The starting design is an antibody Fv modelled against gamma-glutamylcyclotransferase from Microbacterium. Its heavy chain lies mainly across the target's helices, while its light chain reaches from one of those helices to a nearby strand.

Target sequence: MSTTADQLLFSYGALLGDDLRRLTFGRIIATEAAVLTGYTVDYVEVEDTRFGELTGLASHPMLRRTGNSHDKVVGELLLLTEQELDAADQFEMSLFRRGTVTLDSGREAWAYFSSR

Starting design: VH: DVQLQESGPSLVKPSQTLSLTCSVTGDTILVLALSWIRKFPGNRLEYMGFVFLLGITYYNPSLKSRISITRDTSKNQYYLDLNSVTTEDTATYYCANGTGVYWGQGTLVTVSA VL: DIVLTQSPATLSVTPGNSVSLSCRASQSVYNQLHWYQQKSHESPRLLIKYASTLYSGIPSRFSGSGSGTDFTLSINSVETEDFGMYFCQQSDTFPSTFGGGTKLEIK

Backbone model:
């Protein structure tokens, strides 16, 4: 199991705040601003009120590819260990799938998409 | 690193409640969600459900009125209760973290008169 | 529930040869397909996440491919320690489901 922080995650939703990052990862994660072109964010209702209390969100943002160069998503990059990426997977549960994107900077990162 | 360990009775009578405990030690932050999975004779695996932060639970619909998953965060323990068991509930029961990276050793529970 | 059909049920192989194990989903699970190994008297061990991502500490002779409904676990140059059961699991749609398994055994 790697303990090196070598996993890059593009965050655009629930994991944008320091409080929730601390709850999820057990530490404050340094972040870097990033932009993803060709994507948009859809919002999905959250039925469990306890989840809304945990996240502060009434709706889950969910990433969707459009292929349109005018569509941009602004978010943050988190540099995580493999264990921390697993914690993010547990936080996202079965509502999301994780895949790779190429950011405007040219860097590759993980991102969460709707599981549909 | 984190360790998960199931404990509880190995023999339960039909119609009773099967109650198991999963004890979590080590880096407990690595368990944000705790899942129960069982393996029947014949190697069929069934995902029973999980409990997440704030006690949010999700149960397999096949078990819904019979299953309860709870936790005691002060003890780092998680509990499975399965009521009204039959011989068809005979299986090896595992706890695992939400993504299936960390698993307990499993405990065989036999349901028999 | 999404049904995962693994084939073959049993695969006999001489160490040193390569094998491929199939997992087919009853509907698309995108890349939300994971592979586990389970040896006798052990708990499942995660090998591959998200169809093709090799988990840390897993030998590079293991690899995964596929997306949607058709997935393959490949073992290049099987070693004696690789014999045991292999399961696929989907995490796209709750409840998560597992395939029926493939037993890899010595020829």
């Amino acid at each position: 199991m790697s303990t090196t922080a070598d996993q890059l995650l593009f965050s655009y939703g629930a994991l944008l705040g320091d409080d929730l990052r601390r709850l999820t990862f057990g530490r404050i994660i340094a972040t870097e601003a990033a932009v993803l072109t060709g994507y948009t964010v859809d919002y999905v209702e959250v039925e469990d009120t306890r989840f809304g209390e945990l996240t502060g969100l009434a709706s889950h943002p969910m990433l969707r590819r459009t292929g349109n160069s005018h569509d941009k998503v602004v978010g943050e990059l988190l540099l995580l260990t493999e264990q921390e990426l697993d914690a993010a997977d547990q936080f996202e549960m079965s509502l999301f799938r994780r895949g790779t994107v190429t950011l405007d900077s040219g860097r590759e990162a993980w991102a969460y998409f709707s599981s549909r | 690193d984190v360790q998960l360990q199931e404990s509880g009775p190995s023999l339960v009578k039909p119609s009773q409640t099967l109650s198991l405990t999963c004890s979590v030690t080590g880096d407990t932050i690595l368990v944000l969600a705790l899942s129960w999975i069982r393996k029947f004779p014949g190697n069929r695996l069934e995902y029973m459900g999980f409990v997440f932060l704030l006690g949010i639970t999700y149960y397999n619909p096949s078990l819904k009125s019979r299953i309860s998953i709870t936790r005691d965060t002060s003890k780092n323990q998680y509990y499975l209760d399965l009521n009204s068991v039959t011989t068809e509930d005979t299986a090896t029961y595992y706890c695992a973290n939400g993504t299936g990276v960390y698993w307990g050793q499993g405990t065989l529970v036999t349901v028999s008169a | 529930d999404i049904v995962l059909t693994q084939s073959p049920a049993t695969l006999s192989v001489t160490p040193g040869n390569s094998v491929s194990l199939s997992c087919r989903a009853s509907q698309s699970v995108y890349n939300q397909l994971h592979w586990y190994q389970q040896k006798s008297h052990e708990s499942p061990r995660l090998l591959i996440k998200y169809a093709s991502t090799l988990y840390s500490g897993i030998p590079s002779r293991f690899s995964g491919s596929g997306s949607g409904t058709d997935f393959t676990l490949s073992i290049n140059s099987v070693e004696t320690e690789d014999f045991g059961m292999y399961f696929c699991q989907q995490s796209d749609t709750f409840p998560s489901t597992f395939g029926g398994g493939t037993k890899l055994e010595i020829k």

Binder residues carry H: or L: for the heavy or light chain, target residues have no prefix, and numbering is sequential along each chain. All structures and outcomes come from comparing computer predictions of the interface, with nothing measured.

CDR-H1 and CDR-H3 meet at Q90, which hydrogen-bonds to their backbones. CDR-H2 covers hydrophobic L23, F51, L54, F91 and M93, and the light chain makes polar contacts with acidic E82, D86 and D89. Each step edits the best design so far, called the template.

What happens to binding if we introduce H:L53->F, H:T57->S and H:V101->D? Predicted binding falls sharply, and no reliable pose emerges. In the template, H:L53 rests against L23 and L54, H:T57 only grazes R50, and H:V101 in CDR-H3 lies against D86. Aspartate might repel D86 and phenylalanine might crowd the leucines, but their effects cannot be separated.

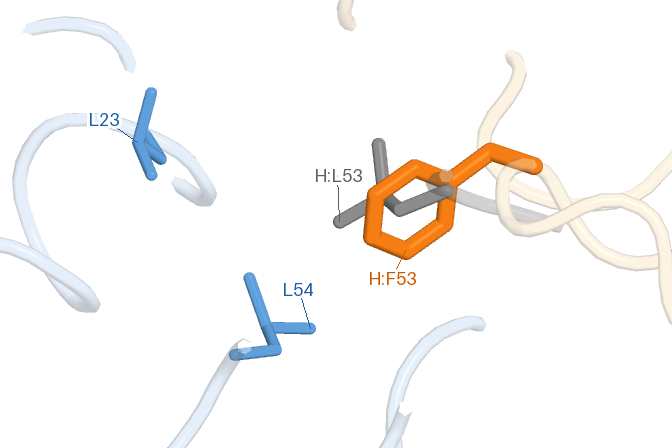
H:L53->F is shown near L23 and L54, with the old side chain gray, the new one orange and target residues blue. Each close-up shows one of several predicted models, with close polar atoms joined by dashes; a bond that most other predictions lack is treated as absent in the text.

Does L:S56->I make the binder stick better? No, predicted binding is worse. This CDR-L2 serine hydrogen-bonds to E82, which an isoleucine side chain cannot do. Losing that bond is a plausible cause, although the variant's placement is too uncertain to check.

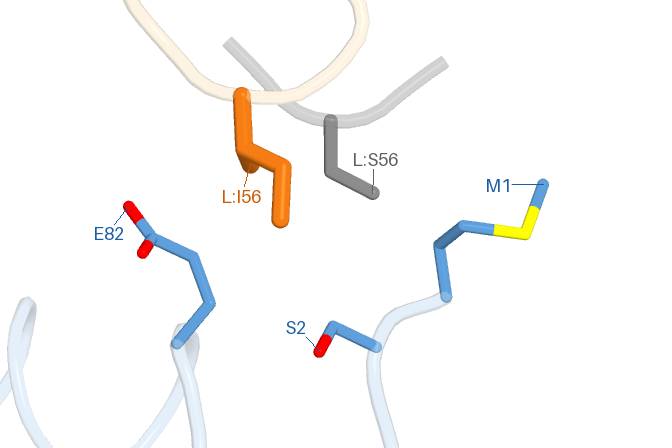
L:S56->I is shown beside M1, S2 and E82.

How would you characterise the outcome of H:L30->F? Predicted binding improves, and the edit enters the template. Leucine at this CDR-H1 position touches Q83; phenylalanine also reaches F25 and E84 and keeps the backbone hydrogen bond to Q90. The broader ring seems to fill the space between helices better, even though H:G98 loses its backbone bond to Q90.

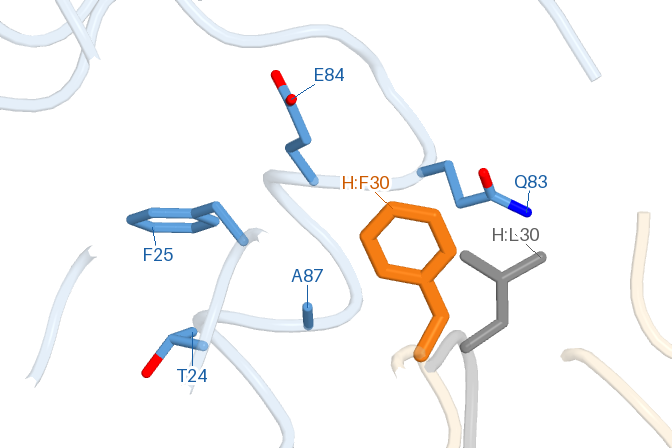
H:L30->F is shown among T24, F25, Q83, E84 and A87.

If we make H:Y58->A, what happens to binding? It is predicted to stay about level, so the template stands. This CDR-H2 tyrosine only brushes D48, and alanine has no lasting contact, while H:F30 picks up A87. The tyrosine ring apparently contributes little in this template.

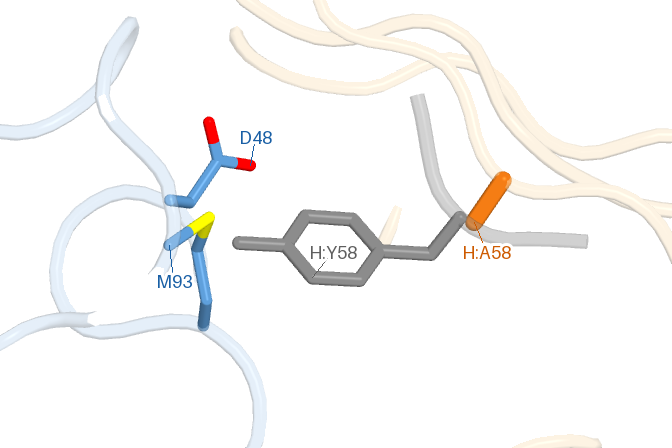
H:Y58->A is shown with D48 and M93.

Do H:F30->T and L:S56->D tighten the hold? No, predicted binding is far worse, with no dependable pose. Threonine removes the ring that meets F25, Q83 and E84, and aspartate puts a negative charge where serine bonds to acidic E82. Either could be responsible.

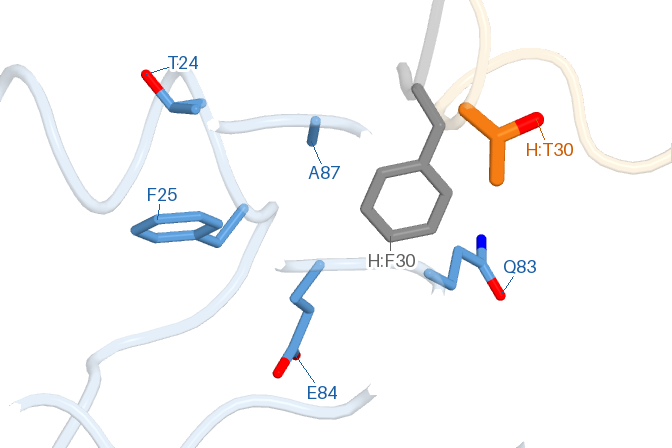
H:F30->T is shown near F25, Q83 and E84.

How would you describe the effect of H:L32->R with L:S91->E? Modelled binding is severely impaired, and the binder cannot be placed reliably. H:L32 in CDR-H1 nestles among T24, A87, Q90 and F91, a snug site that probably suits a long, charged arginine poorly. L:S91 in CDR-L3 scarcely reaches S94, but its new charge may also matter.

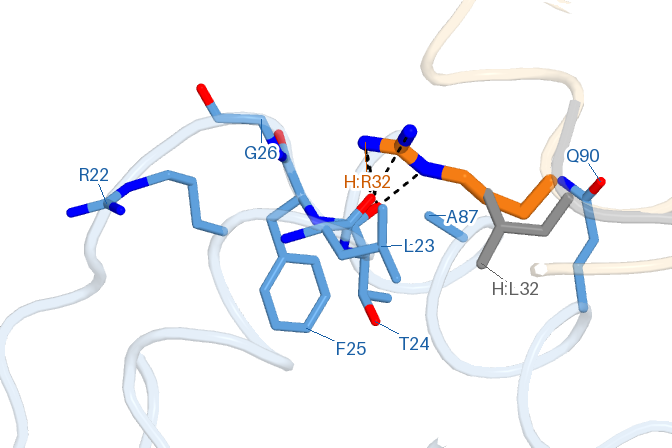
H:L32->R is shown with neighbours including T24, A87 and Q90.

Suppose we introduce H:F30->L and L:Q32->N: what happens? Predicted binding decreases. The restored leucine keeps Q83 but gives up F25 and E84. In CDR-L1, glutamine rests on R97, whereas the shorter asparagine only skims F96, R97 and S115. The earlier single edit at H:30 suggests that losing the ring explains at least part of the decline.

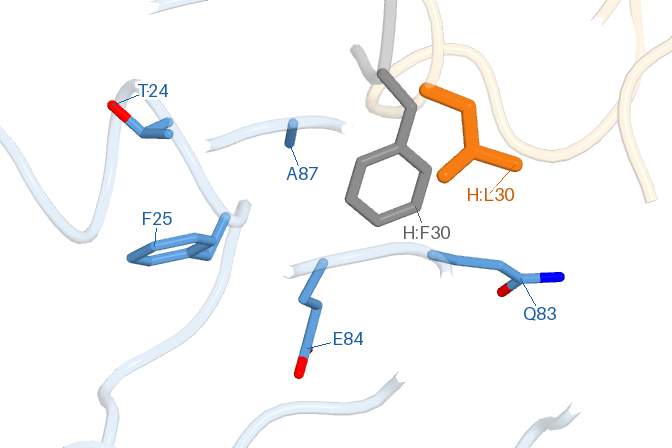
H:F30->L is shown beside F25, Q83 and E84.

Would L:S56->N help the binder stick? No, predicted binding stays roughly where it was, and serine remains. Asparagine lies against E82 without serine's hydrogen bond. Since isoleucine fares worse, a small polar side chain may matter more here than that particular bond.

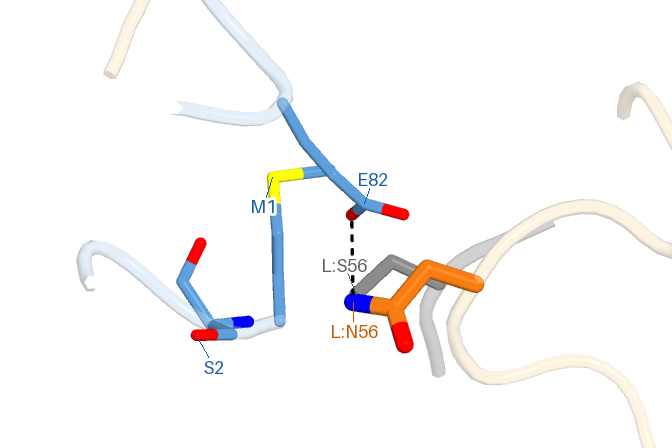
L:S56->N is shown near M1, S2 and E82.

What outcome would you assign to H:F52->L with L:K49->R? Predicted binding is impaired. H:F52 in CDR-H2 spans L54, F91 and M93, but leucine reaches only M93, and H:F30 also slips away from F25 and E84. Arginine at framework position L:49 preserves the salt bridges to D86 and D89. Lost packing is therefore the likelier explanation, though neither edit is tested alone.

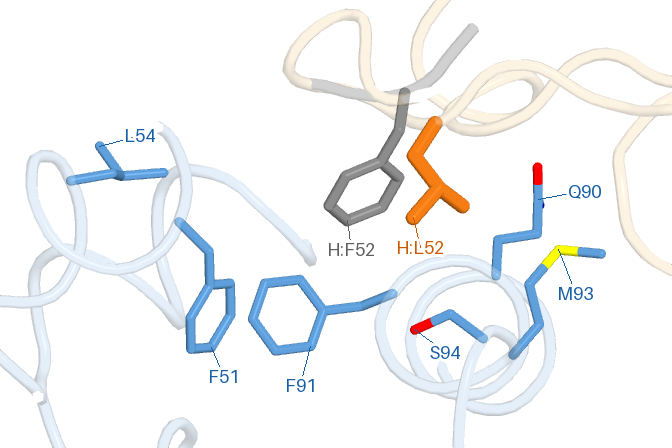
H:F52->L is shown with neighbours including L54, F91 and M93.

What happens to binding with L:Y30->F and L:K49->N? It is expected to stay about the same, and neither edit is kept. The CDR-L1 ring shifts from R116 to S115. Asparagine gives up lysine's salt bridges to D86 and D89, but also removes a positive charge close to R98, so loss and relief may offset each other.

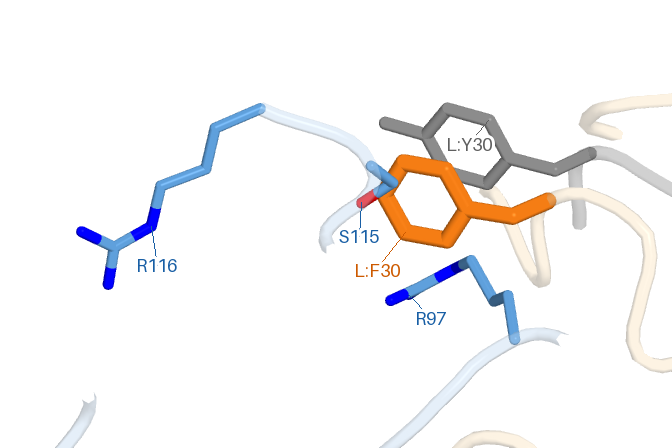
L:Y30->F is shown with R97, S115 and R116.

Do L:N31->D and L:Y50->Q give a better grip? No, predicted binding is much worse, without a trustworthy pose. In the template, L:N31 in CDR-L1 lightly touches R97 and R98, while L:Y50 in CDR-L2 hydrogen-bonds to D89 and leans on R98. An acid near arginines looks attractive, but any benefit is outweighed, perhaps by the loss of the tyrosine's contacts.

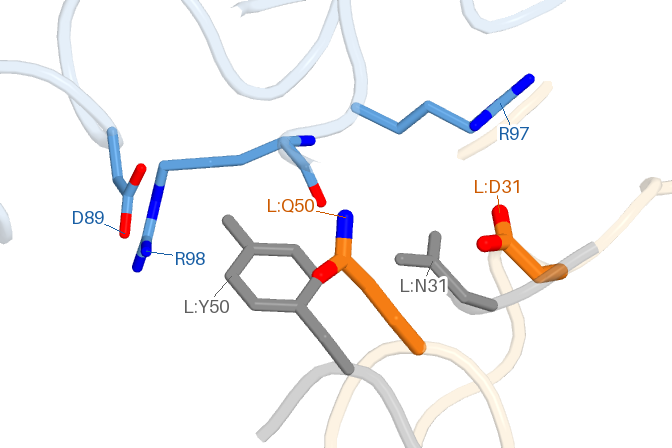
L:Y50->Q and L:N31->D are shown with D89, R97 and R98.

How would you characterise H:F50->Y, H:L54->I and L:Y55->R together? Predicted binding improves, and all three join the template. In CDR-H2, H:Y50 keeps the ring against M93 while its added hydroxyl allows hydrogen bonds to R50 and S94. H:I54 retains L54 and adds E53. In CDR-L2, L:R55 trades tyrosine's contact with M1 for a salt bridge to E82.

Nearby, L:T53 reaches W110 and L:S56 gains hydrogen bonds with S2 and E82, although H:F52 loses M93. The new polar pairings plausibly help, but no single edit can take the credit.

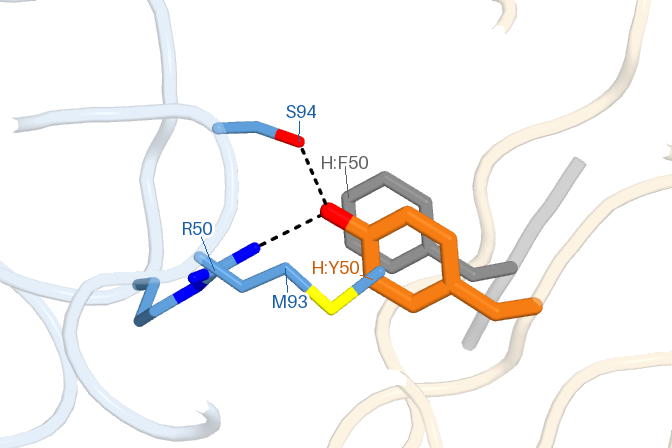
H:F50->Y is shown beside R50, M93 and S94.

If we introduce H:F30->K and H:T99->M, what becomes of binding? It drops steeply in the prediction, leaving no credible pose. Lysine replaces the ring against F25, Q83 and E84 with a flexible, charged chain. In CDR-H3, methionine removes threonine's hydrogen bond to D86 and needs more room beside D89 and Q90. Both changes could disturb the fit along this helix.

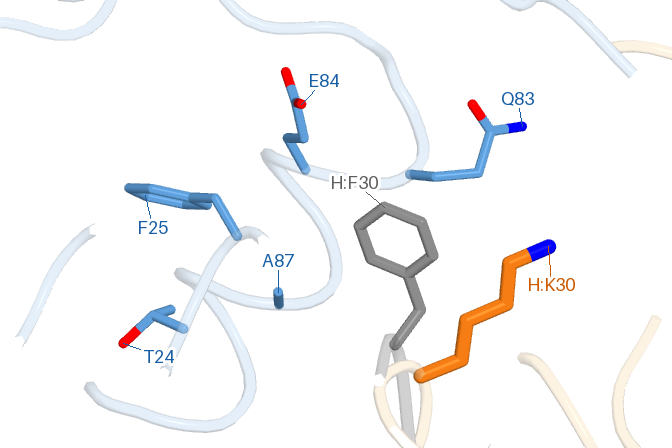
H:F30->K is shown near F25, Q83 and E84.

Do L:Y50->V and L:S96->Y make the binder stick better? Yes, predicted binding improves, and both edits are carried forward. Valine gives up the contacts with D89 and R98 and sits against W110. In CDR-L3, serine has no stable contact, whereas tyrosine reaches M93 and hydrogen-bonds to the backbone and side chain of S94. H:T99 also gains M93. The longer reach at L:96 may drive the gain, but the pair shows only that tyrosine at L:50 is replaceable in this setting.

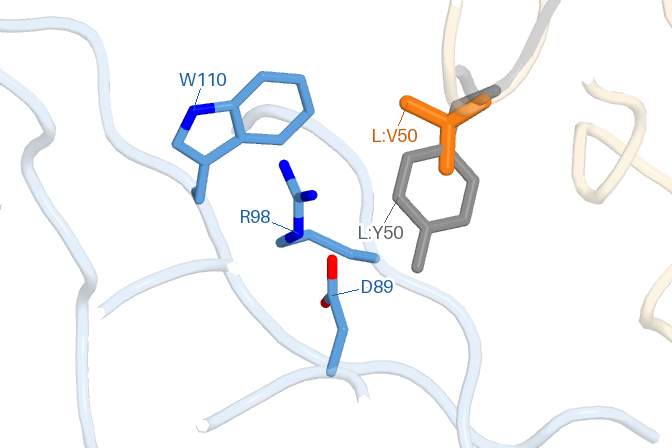
L:Y50->V is shown with D89, R98 and W110.

How would you judge H:F30->L, H:V101->Y and L:Y96->S? Predicted binding is greatly impaired. Leucine loses E84, and serine abandons M93 and S94. H:Y101 keeps D86 and adds M1, but H:L32 loses F91, H:T99 loses M93 and H:Y102 loses its bond to Q83. New hydrogen bonds from H:N97 and H:T99 to D86 apparently cannot compensate for such widespread losses.

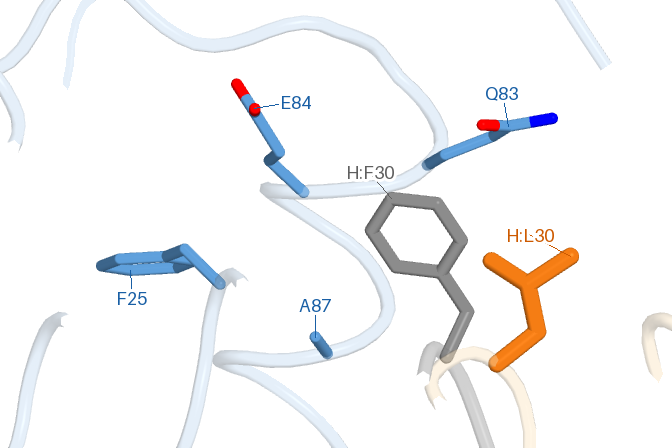
H:F30->L is shown among F25, Q83, E84 and A87.

What happens to binding with L:Y30->W? It is predicted to stay about where it is, so tyrosine remains. Either ring rests on R97, and the larger tryptophan finds no additional partner.

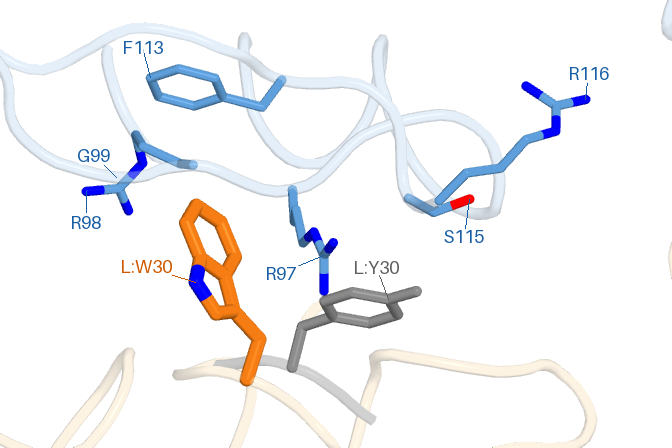
L:Y30->W is shown with neighbours including R97, S115 and R116.

The best design overall carries H:L30->F, H:F50->Y, H:L54->I, L:Y50->V, L:Y55->R and L:S96->Y. It is predicted to bind far better than the start, and its interface is modelled with confidence.

Final design: VH: DVQLQESGPSLVKPSQTLSLTCSVTGDTIFVLALSWIRKFPGNRLEYMGYVFLIGITYYNPSLKSRISITRDTSKNQYYLDLNSVTTEDTATYYCANGTGVYWGQGTLVTVSA VL: DIVLTQSPATLSVTPGNSVSLSCRASQSVYNQLHWYQQKSHESPRLLIKVASTLRSGIPSRFSGSGSGTDFTLSINSVETEDFGMYFCQQSDTFPYTFGGGTKLEIK

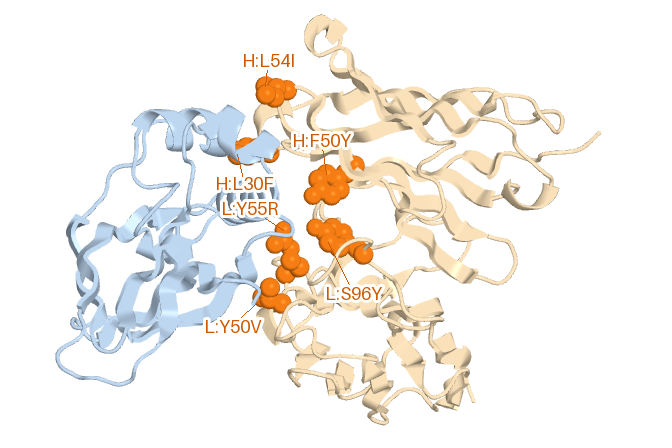
The whole final complex is shown with the target pale blue, the binder pale orange and side chains that differ from the start as orange spheres.

Against this target, the predictions favor a hydrophobic heavy-chain core, with the CDR-H1 backbone hydrogen-bonded to Q90. Phenylalanine at H:30, against Q83 and E84, has the clearest support because it is tested alone. Combined edits suggest keeping leucine at H:32 and H:53, phenylalanine at H:52 over L54 and F91, and compact threonine and valine at H:99 and H:101.

Around that core, the predictions favor tyrosines at H:50 and L:96, whose rings meet M93 while their hydroxyls reach S94. They also favor arginine at L:55 facing E82 and D86, a small, neutral polar residue at L:56, and branched hydrophobic side chains at H:54 and L:50, although most of these are judged only in groups. L:30 accepts different aromatic rings, and the salt bridges of L:49 appear dispensable.

The changes to avoid are isoleucine at L:56 and loss of the ring at H:30. With less certainty about individual blame, the predictions also disfavor shrinking H:52 or L:96, putting a charge at H:32, and placing acids opposite E82 or D86.